The target was a BLUF (sensors of blue light using FAD) protein from Maricaulis.

Target sequence: MLLCQFAFYSRRTWTAADKAEDERYLRDILDAGLRNNPAHGLTGVLLVDGPHFVQVLEGRRSPLYRTLKRIENNPHHGDLVLTGYSEVSERMFGDWSVFVRTPPDGLAGTPWIPNPQLATHGQLVDIARRVSTLTTGVTQILPSEPARREG

Starting minibinder sequence: MSKFEKKFKKALKKAENSGVDDNELYFAGTGKQLLEVLDVLKKNKSPVAKKLYSRLINQLKGI

Predicted starting complex, target first:
């Protein structure tokens, strides 16, 4: 029926001193989000870029609101800002995907999301759409294979 | 083991042989694929796997 799209950003505010605790927490959050979004008919994208998280979610209004409230109540990040929502005629994303920048140690790359608090709703959605067109698959987190001539 | 996990393990072995030199690496995939990648990297003792695991974990803290 009614298909909605939400965009929001937040920033990481919690760090555990114990590395094992960090990993367990991270896995718990990923498991909860990654299992629940598809199960409730939600599609979209999560962008992770330095201290910033940006998410665009699509689906029916009620599951979307419940998911936003769950994210907002998470004590391990804060400053969550819903930039807005729109009613849409079709999904922009085919599933729920995650994009994580992994710059080298000590080097800063070009951020996908330089300053989310200055972005309009439309700008955040556009950033998510552009990043979501990045190549998916196993080669994105590994070095490129040597160039090959097309036969 | 999923088809994606098998492909990732194969690609990781190739990277271990040739080294990692890309400053603009990123993860892109489904949430299930992300969990599979983290599991594979955590269990692999190679320098490449340890480097990629550390980068991913550092970026994902506090989500």
């Amino acid at each position: 029926m009614l298909l909605c799209q939400f965009a929001f950003y937040s920033r990481r505010t919690w760090t555990a001193a114990d590395k094992a605790e960090d990993e367990r927490y991270l896995r718990d959050i990923l498991d909860a989000g990654l299992r629940n979004n598809p199960a409730h008919g939600l599609t979209g994208v999560l962008l992770v870029d330095g201290p910033h998280f940006v998410q665009v979610l699509e689906g029916r209004r009620s599951p979307l609101y419940r998911t936003l409230k769950r994210i907002e109540n998470n004590p391990h990040h804060g400053d969550l800002v819903l930039t807005g929502y729109s009613e849409v005629s079709e999904r922009m994303f085919g599933d729920w995907s995650v994009f994580v920048r992994t710059p080298p140690d000590g080097l800063a790359g070009t951020p996908w999301i330089p300053n989310p608090q200055l972005a309009t709703h439309g700008q955040l959605v556009d950033i998510a759409r552009r990043v979501s067109t990045l190549t998916t698959g196993v080669t994105q987190i590994l070095p490129s294979e040597p160039a090959r001539r097309e036969g | 083991m999923s088809k994606f996990e098998k492909k990732f393990k194969k690609a990781l072995k190739k990277a271990e042989n040739s080294g990692v030199d890309d400053n603009e690496l990123y993860f892109a995939g489904t949430g299930k694929q992300l969990l599979e990648v983290l599991d594979v990297l955590k269990k692999n003792k190679s320098p490449v796997a340890k480097k990629l695991y550390s980068r991913l974990i550092n970026q994902l803290k506090g989500i």

All structures and all effects of sequence changes were computed by a predictive model, not measured.

Design 1 swapped binder Phe27 to Pro and Lys32 to Val, which was predicted to make a looser binder than the starting sequence. No reliable pose emerged. Phe27, in the binder's strand, had packed against target Val98, Val100 and Ile141 and shared backbone hydrogen bonding with Val100, whereas Lys32 had only grazed the target. Proline lacks an amide hydrogen and may have disrupted the strand pairing. The starting sequence remained the working design.

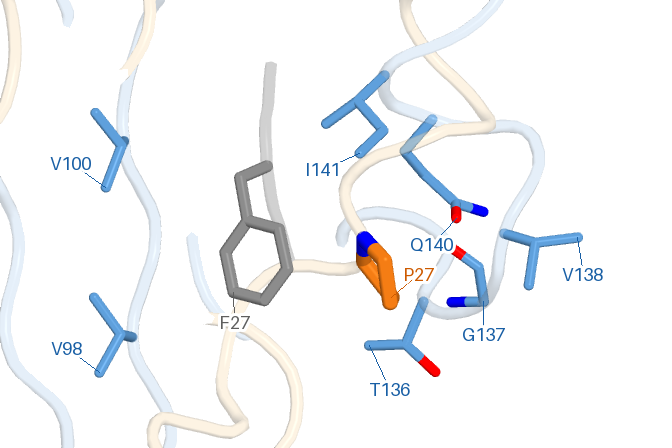
Phe27 to Pro near target Val98, Val100 and Ile141, with the old side chain gray, the new one orange and target residues blue. Each close-up shows one of several predicted models, with close polar atoms joined by dashes; the text follows the consensus of the predictions, so the two can differ.

Design 2 swapped Asn23 to His and Tyr26 to Ile, and modelling suggested much better binding. Binder position 23 left target Pro104 for Ile141, Leu142 and Pro143. Ile26 kept Tyr26's contact with target Trp112, added Phe99 and Arg101, and hydrogen-bonded through its backbone to Gln140 instead of Ile141. The binder's first helix also gained contacts along target Gly137 to Ile141. Isoleucine favors strands, and the pair may have allowed a better alignment with this segment. This became the working design.

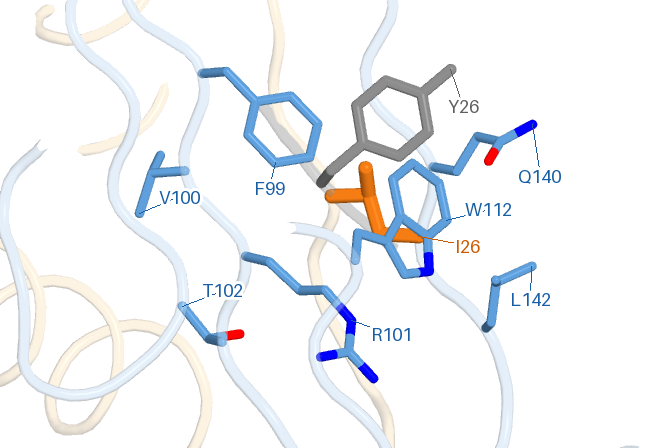
Tyr26 to Ile near target Phe99, Arg101, Trp112 and Gln140.

In design 3, Phe4 to Tyr with Arg55 to Leu was computed to be neutral for binding. Tyr4 stayed against target Gly137 and hydrogen-bonded to Thr139. Leu55 retained target Thr102 but lost the arginine's Pro104 contact and Asp105 salt bridge. Either these interactions mattered little or the changes offset each other. Neither swap was kept.

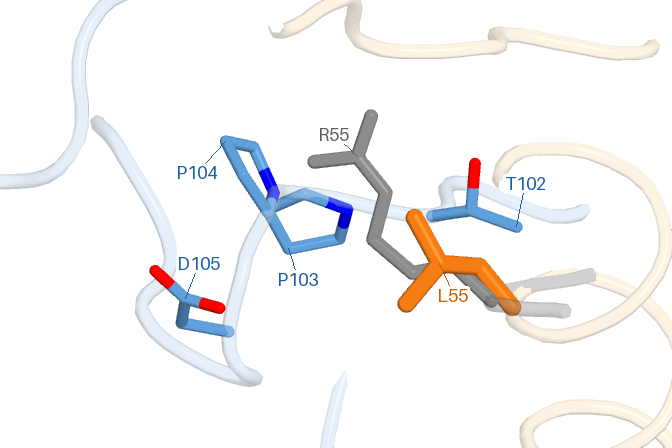
Arg55 to Leu near target Thr102, Pro104 and Asp105.

For design 4, Phe4 to Met with Glu24 to Lys, the model expected binding to fall. Met4 lost the ring's contact with target Thr139. Lys24 preserved the strand's backbone bond to target Leu142 but not the salt bridge to Arg101, a plausible cost of reversing the charge. Both swaps were dropped.

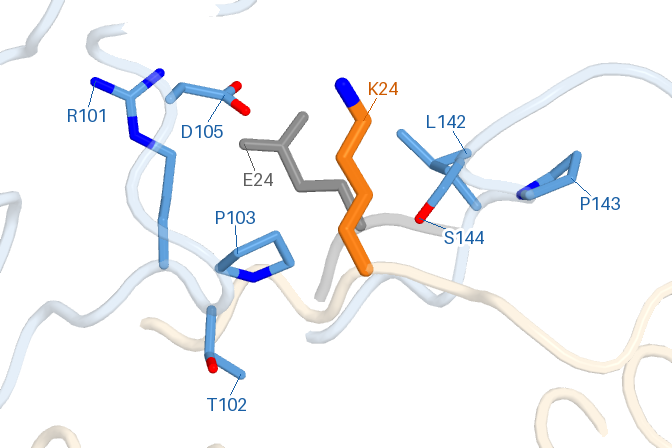
Glu24 to Lys near target Arg101, Pro103 and Leu142.

Design 5, with Ala28 to Gly and Tyr53 to Phe, was predicted to bind far more loosely than the working design. Ala28 had touched target Leu134 and formed backbone bonds with Gly137 and Val138, while Tyr53 had hydrogen-bonded to target Glu23. Neither replacement held a stable contact. Glycine may have loosened the strand, and phenylalanine lacks the hydroxyl suited to a carboxylate. The pair was discarded.

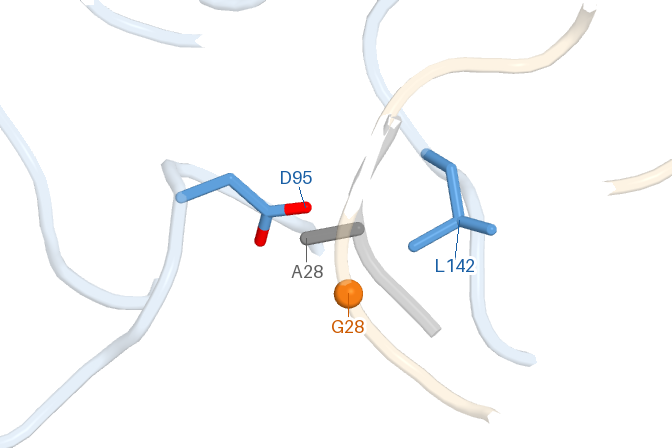
Ala28 to Gly, shown with target Asp95 and Leu142.

Design 6 swapped Thr30 to Asn and Leu38 to Ile, and predicted affinity improved. Loop position 30 remained only loosely associated with target Asp95 and Trp96. In the second helix, Ile38 packed against target Glu23, where leucine had merely brushed nearby residues. Binder Ile57 and Asn58 also reached target Lys19, so the binder may have settled better against that helix. This became the working design.

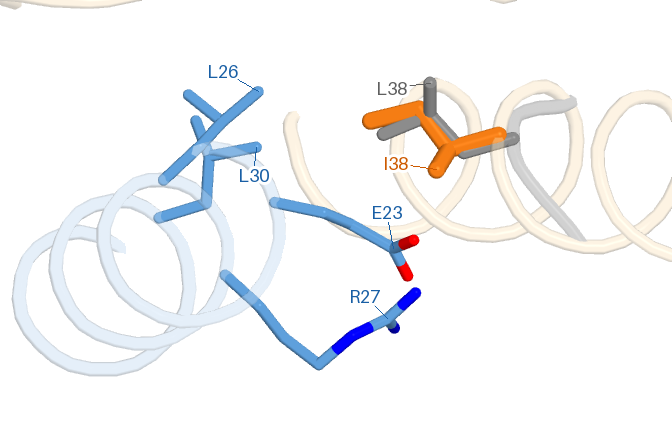
Leu38 to Ile near target Glu23, Leu26, Arg27 and Leu30.

Design 7 swapped Lys42 to Arg and Leu60 to Ile, which likely made the modelled binder looser. Arg42 kept the salt bridge to target Glu23 but lay close to the like-charged Arg27. Ile60 touched target Leu26 but, unlike leucine, missed Val100. Repulsion or poorer packing could explain the result, and neither swap was kept.

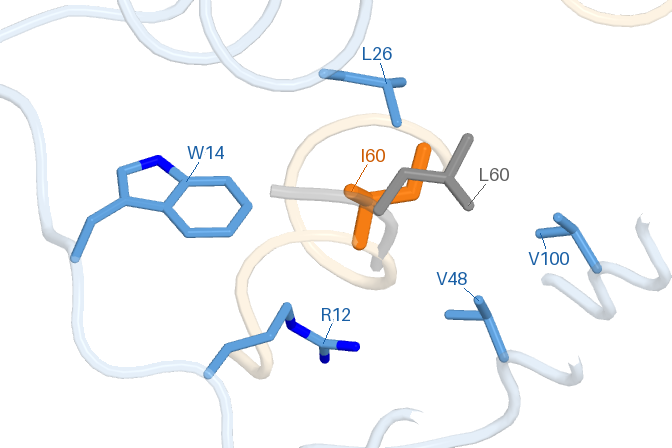
Leu60 to Ile near target Leu26, Val48 and Val100.

Design 8 swapped Glu24 to Arg and Leu34 to Phe, and the calculation suggested much poorer binding. The pose shifted. Arg24, like Lys24 earlier, gave up the salt bridge to target Arg101. Phe34 lay on target Leu26 and Val100 rather than Leu30 and Val98, perhaps because the ring did not fit the leucine's site. Both were dropped.

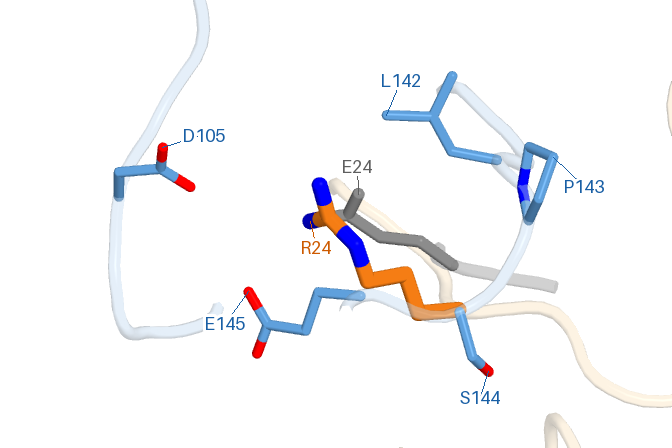
Glu24 to Arg near target Leu142, Pro143 and Ser144.

In design 9, Ala11 to Tyr with His23 to Leu was predicted to be neutral. Tyr11 packed on target Thr139 instead of Ile141, and Leu23 kept only Ile141 of the histidine's partners. New contacts elsewhere, including a hydrogen bond from binder Asn30 to target Asp95, may have compensated. The working design was unchanged.

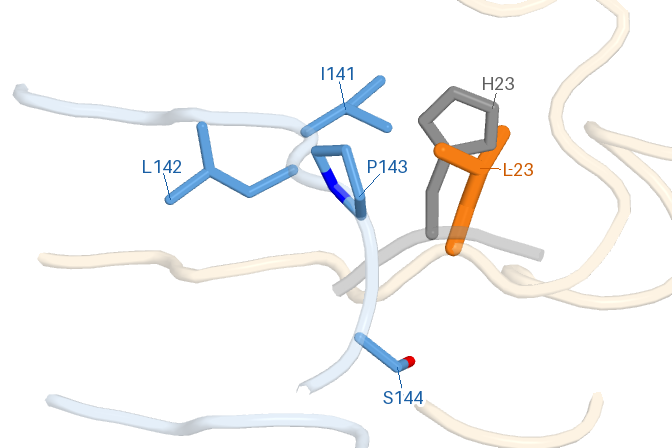
His23 to Leu near target Ile141, Leu142 and Pro143.

For design 10, Lys42 to Met with Ile63 to Arg, the model expected binding to fall sharply. Met42 lost the salt bridge to target Glu23. The terminal Ile63 had rested among target Leu26, Ile29, Leu30, Leu46 and Phe53, whereas Arg63 only skimmed Trp14. That hydrophobic pocket presumably could not accommodate a charge, although either loss could have contributed. The pair was discarded.

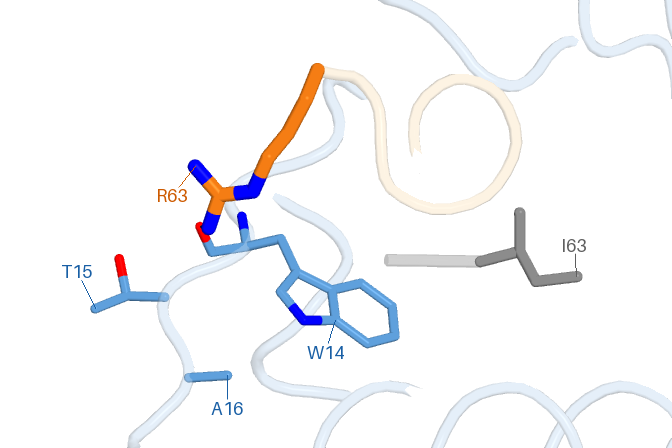
Ile63 to Arg near target Trp14, Thr15 and Ala16.

Design 11, with Val37 to Tyr and Gln59 to Lys, was computed to bind far more loosely than the working design. Tyr37 packed against and hydrogen-bonded to target Thr139, which valine had scarcely reached, but binder Phe4 lost that residue and Ala15 lost target Ile141. Lys59 replaced glutamine's side-chain hydrogen bond to target Arg12 with a close approach of like charges. Crowding or repulsion was possible, and the pair was dropped.

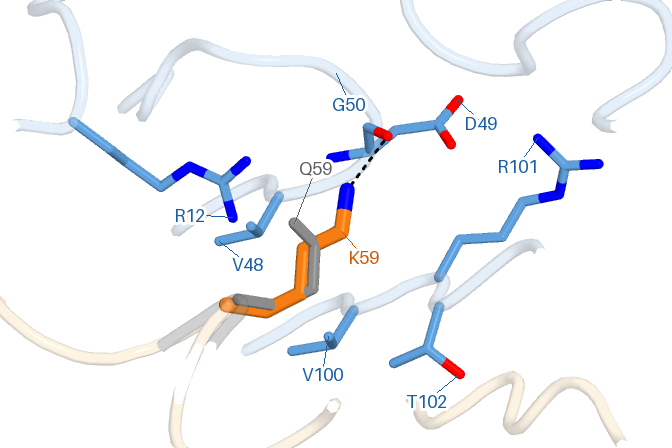
Gln59 to Lys near target Arg12, Val48, Asp49 and Thr102.

Design 12 swapped Phe4 to Leu and Leu12 to Met, and predicted affinity was maintained. Leu4 kept target Gly137 but lost Thr139, while Met12 covered Ile141 as leucine had. Because Met4 had lost the same contact, this pointed toward Lys24 as the likelier liability in design 4. Neither swap was carried forward.

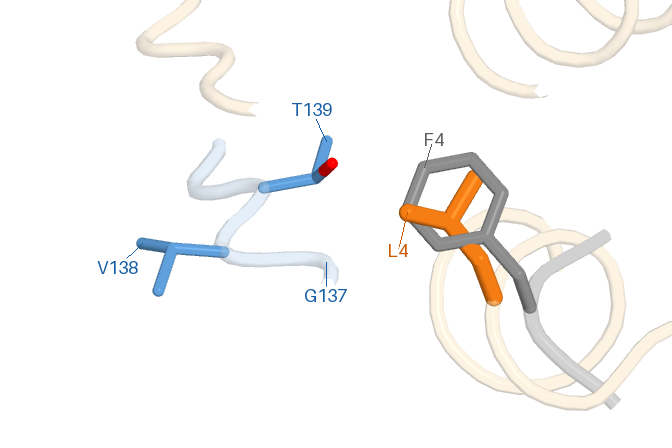
Phe4 to Leu near target Gly137, Val138 and Thr139.

Design 13 swapped Gly31 to Ile and Gln59 to Lys, which was predicted to make a tighter binder. At the start of the second helix, glycine had made almost no contact, whereas Ile31 packed against target Leu30, Gly33, Leu34 and Trp96. Lys59 lay on target Val48 and Val100, still near Arg12. Covering the hydrophobic patch was the plausible source of the gain, though it was not tested alone. The tolerance of Lys59 here also cast suspicion on Tyr37 in design 11. This became the working design.

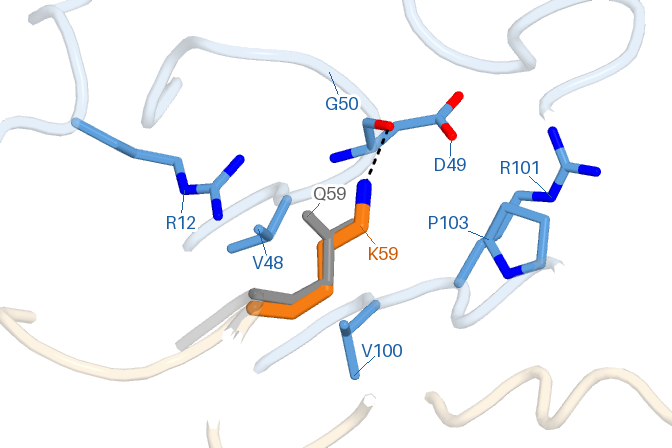
Gln59 to Lys near target Arg12, Val48 and Val100.

Design 14 swapped Leu25 to Tyr and Lys32 to Leu, and modelling suggested much poorer binding. Leu25 had packed on target Thr102 and bonded to it through the backbone, but neither new residue held a consistent contact. The larger ring may have unseated the strand. However, design 1 had also made the peripheral Lys32 hydrophobic, so that position could not be excluded. Both swaps were dropped.

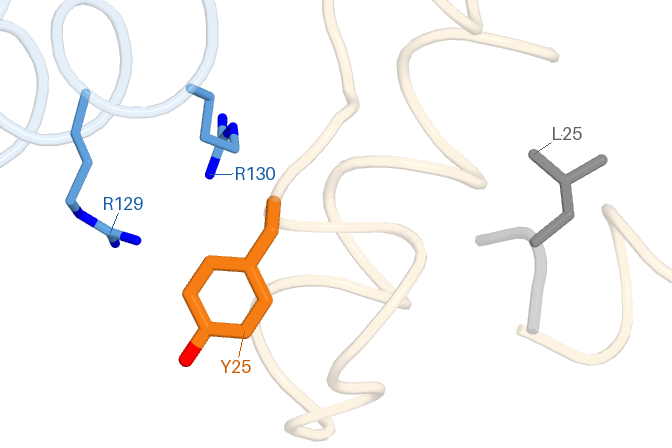
Leu25 to Tyr, shown with target Arg129 and Arg130.

In design 15, Lys59 to Leu with Lys61 to Glu was computed to be unfavorable for binding. Leu59 escaped the charge of target Arg12 but left Val48 and Val100 for Trp14, Gly50 and Thr102. Lys61 had formed a salt bridge with target Asp22, whereas Glu61 paired with Arg12 while remaining near that aspartate. The new pairing apparently did not offset the repulsion or altered packing, and neither swap was kept.

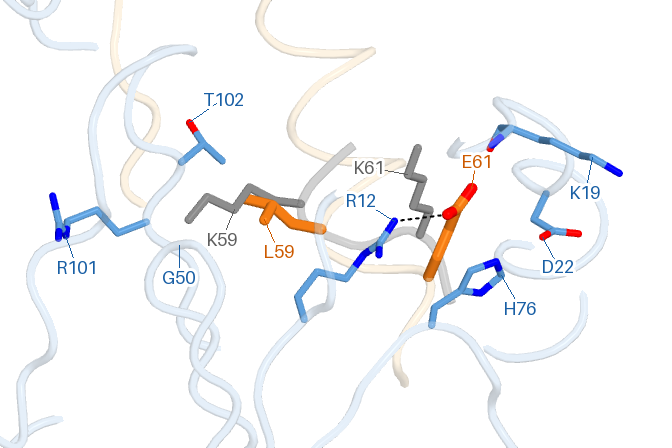
Lys59 to Leu and Lys61 to Glu near target Arg12, Lys19, Asp22 and Thr102.

For design 16, Glu24 to Tyr with Leu35 to Tyr, the model expected binding to fall sharply. Tyr24 spread across the target's Thr102 to Leu107 loop and Leu142 to Ser144, and Tyr35 hydrogen-bonded to target Asp31. These additions may have mattered less than the loss of the salt bridge to target Arg101 and of the contacts from binder Ala11 and Ala15 to Ile141. The pair was discarded.

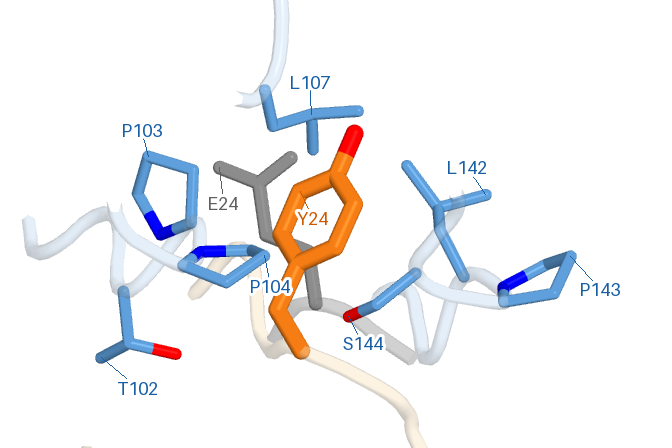
Glu24 to Tyr near target Pro103, Pro104, Leu107 and Leu142.

Design 17, with Leu56 to Met and Ile63 to Met, was predicted to be on par with the working design. Met56 preserved packing on target Val100 and Thr102. Met63 stayed against target Leu26, Leu46 and Phe53, added Ile29, Leu30 and Trp96, and lost a backbone bond to His77. Both sites appeared to accept another flexible hydrophobic side chain, but neither swap was kept.

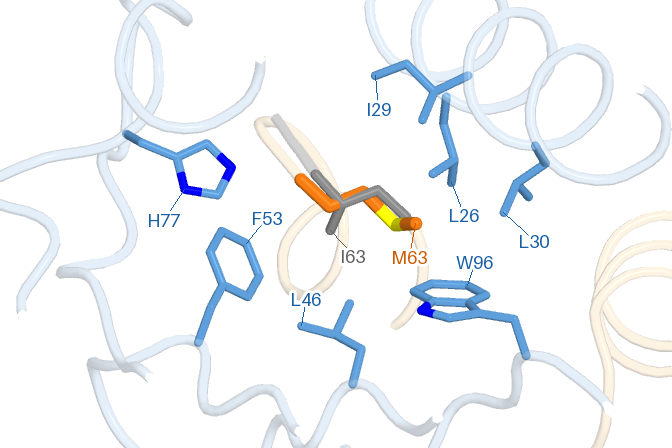
Ile63 to Met near target Leu26, Leu46, Phe53 and Trp96.

Design 13 was the best overall and was predicted to bind far better than the starting sequence, with a confidently modelled interface. It carried His23, Ile26, Asn30, Ile31, Ile38 and Lys59.

Final sequence: MSKFEKKFKKALKKAENSGVDDHELIFAGNIKQLLEVIDVLKKNKSPVAKKLYSRLINKLKGI

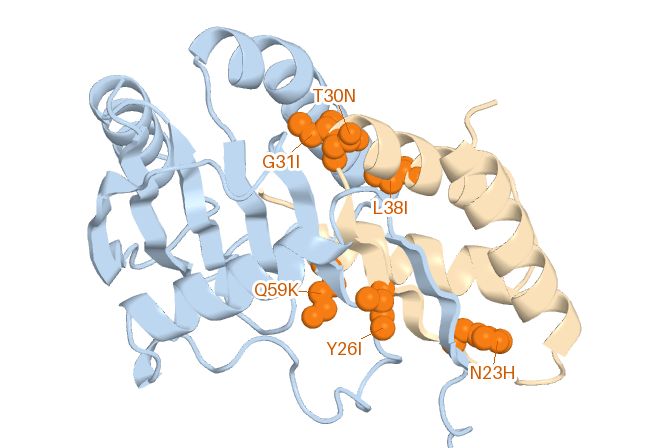
The whole final complex, with the target pale blue, the binder pale orange and side chains that differ from the start as orange spheres.

Because swaps came in pairs, preferences at single positions remained inferences. The predictions favored a binder strand whose backbone paired with target Val98 to Thr102 on one side and Val138 to Leu142 on the other, carrying Glu24 beside target Arg101, followed by Leu25, Ile26, Phe27 and Ala28. They favored aliphatic side chains at binder positions 31 and 34 over target Leu30, Trp96 and Val98, at 56 and 60 over Val100, and at 63 in the pocket around Leu26 and Phe53. Binder Lys42 and Tyr53 suited target Glu23, and Lys61 suited Asp22, while binder positions 4, 11, 12, 23 and 55 appeared more tolerant. The predictions argued against proline or glycine within positions 24 to 28, replacing Glu24 or Lys32, a charge at 63, and aromatic rings at 25, 34, 35 or 37, even where these added contacts.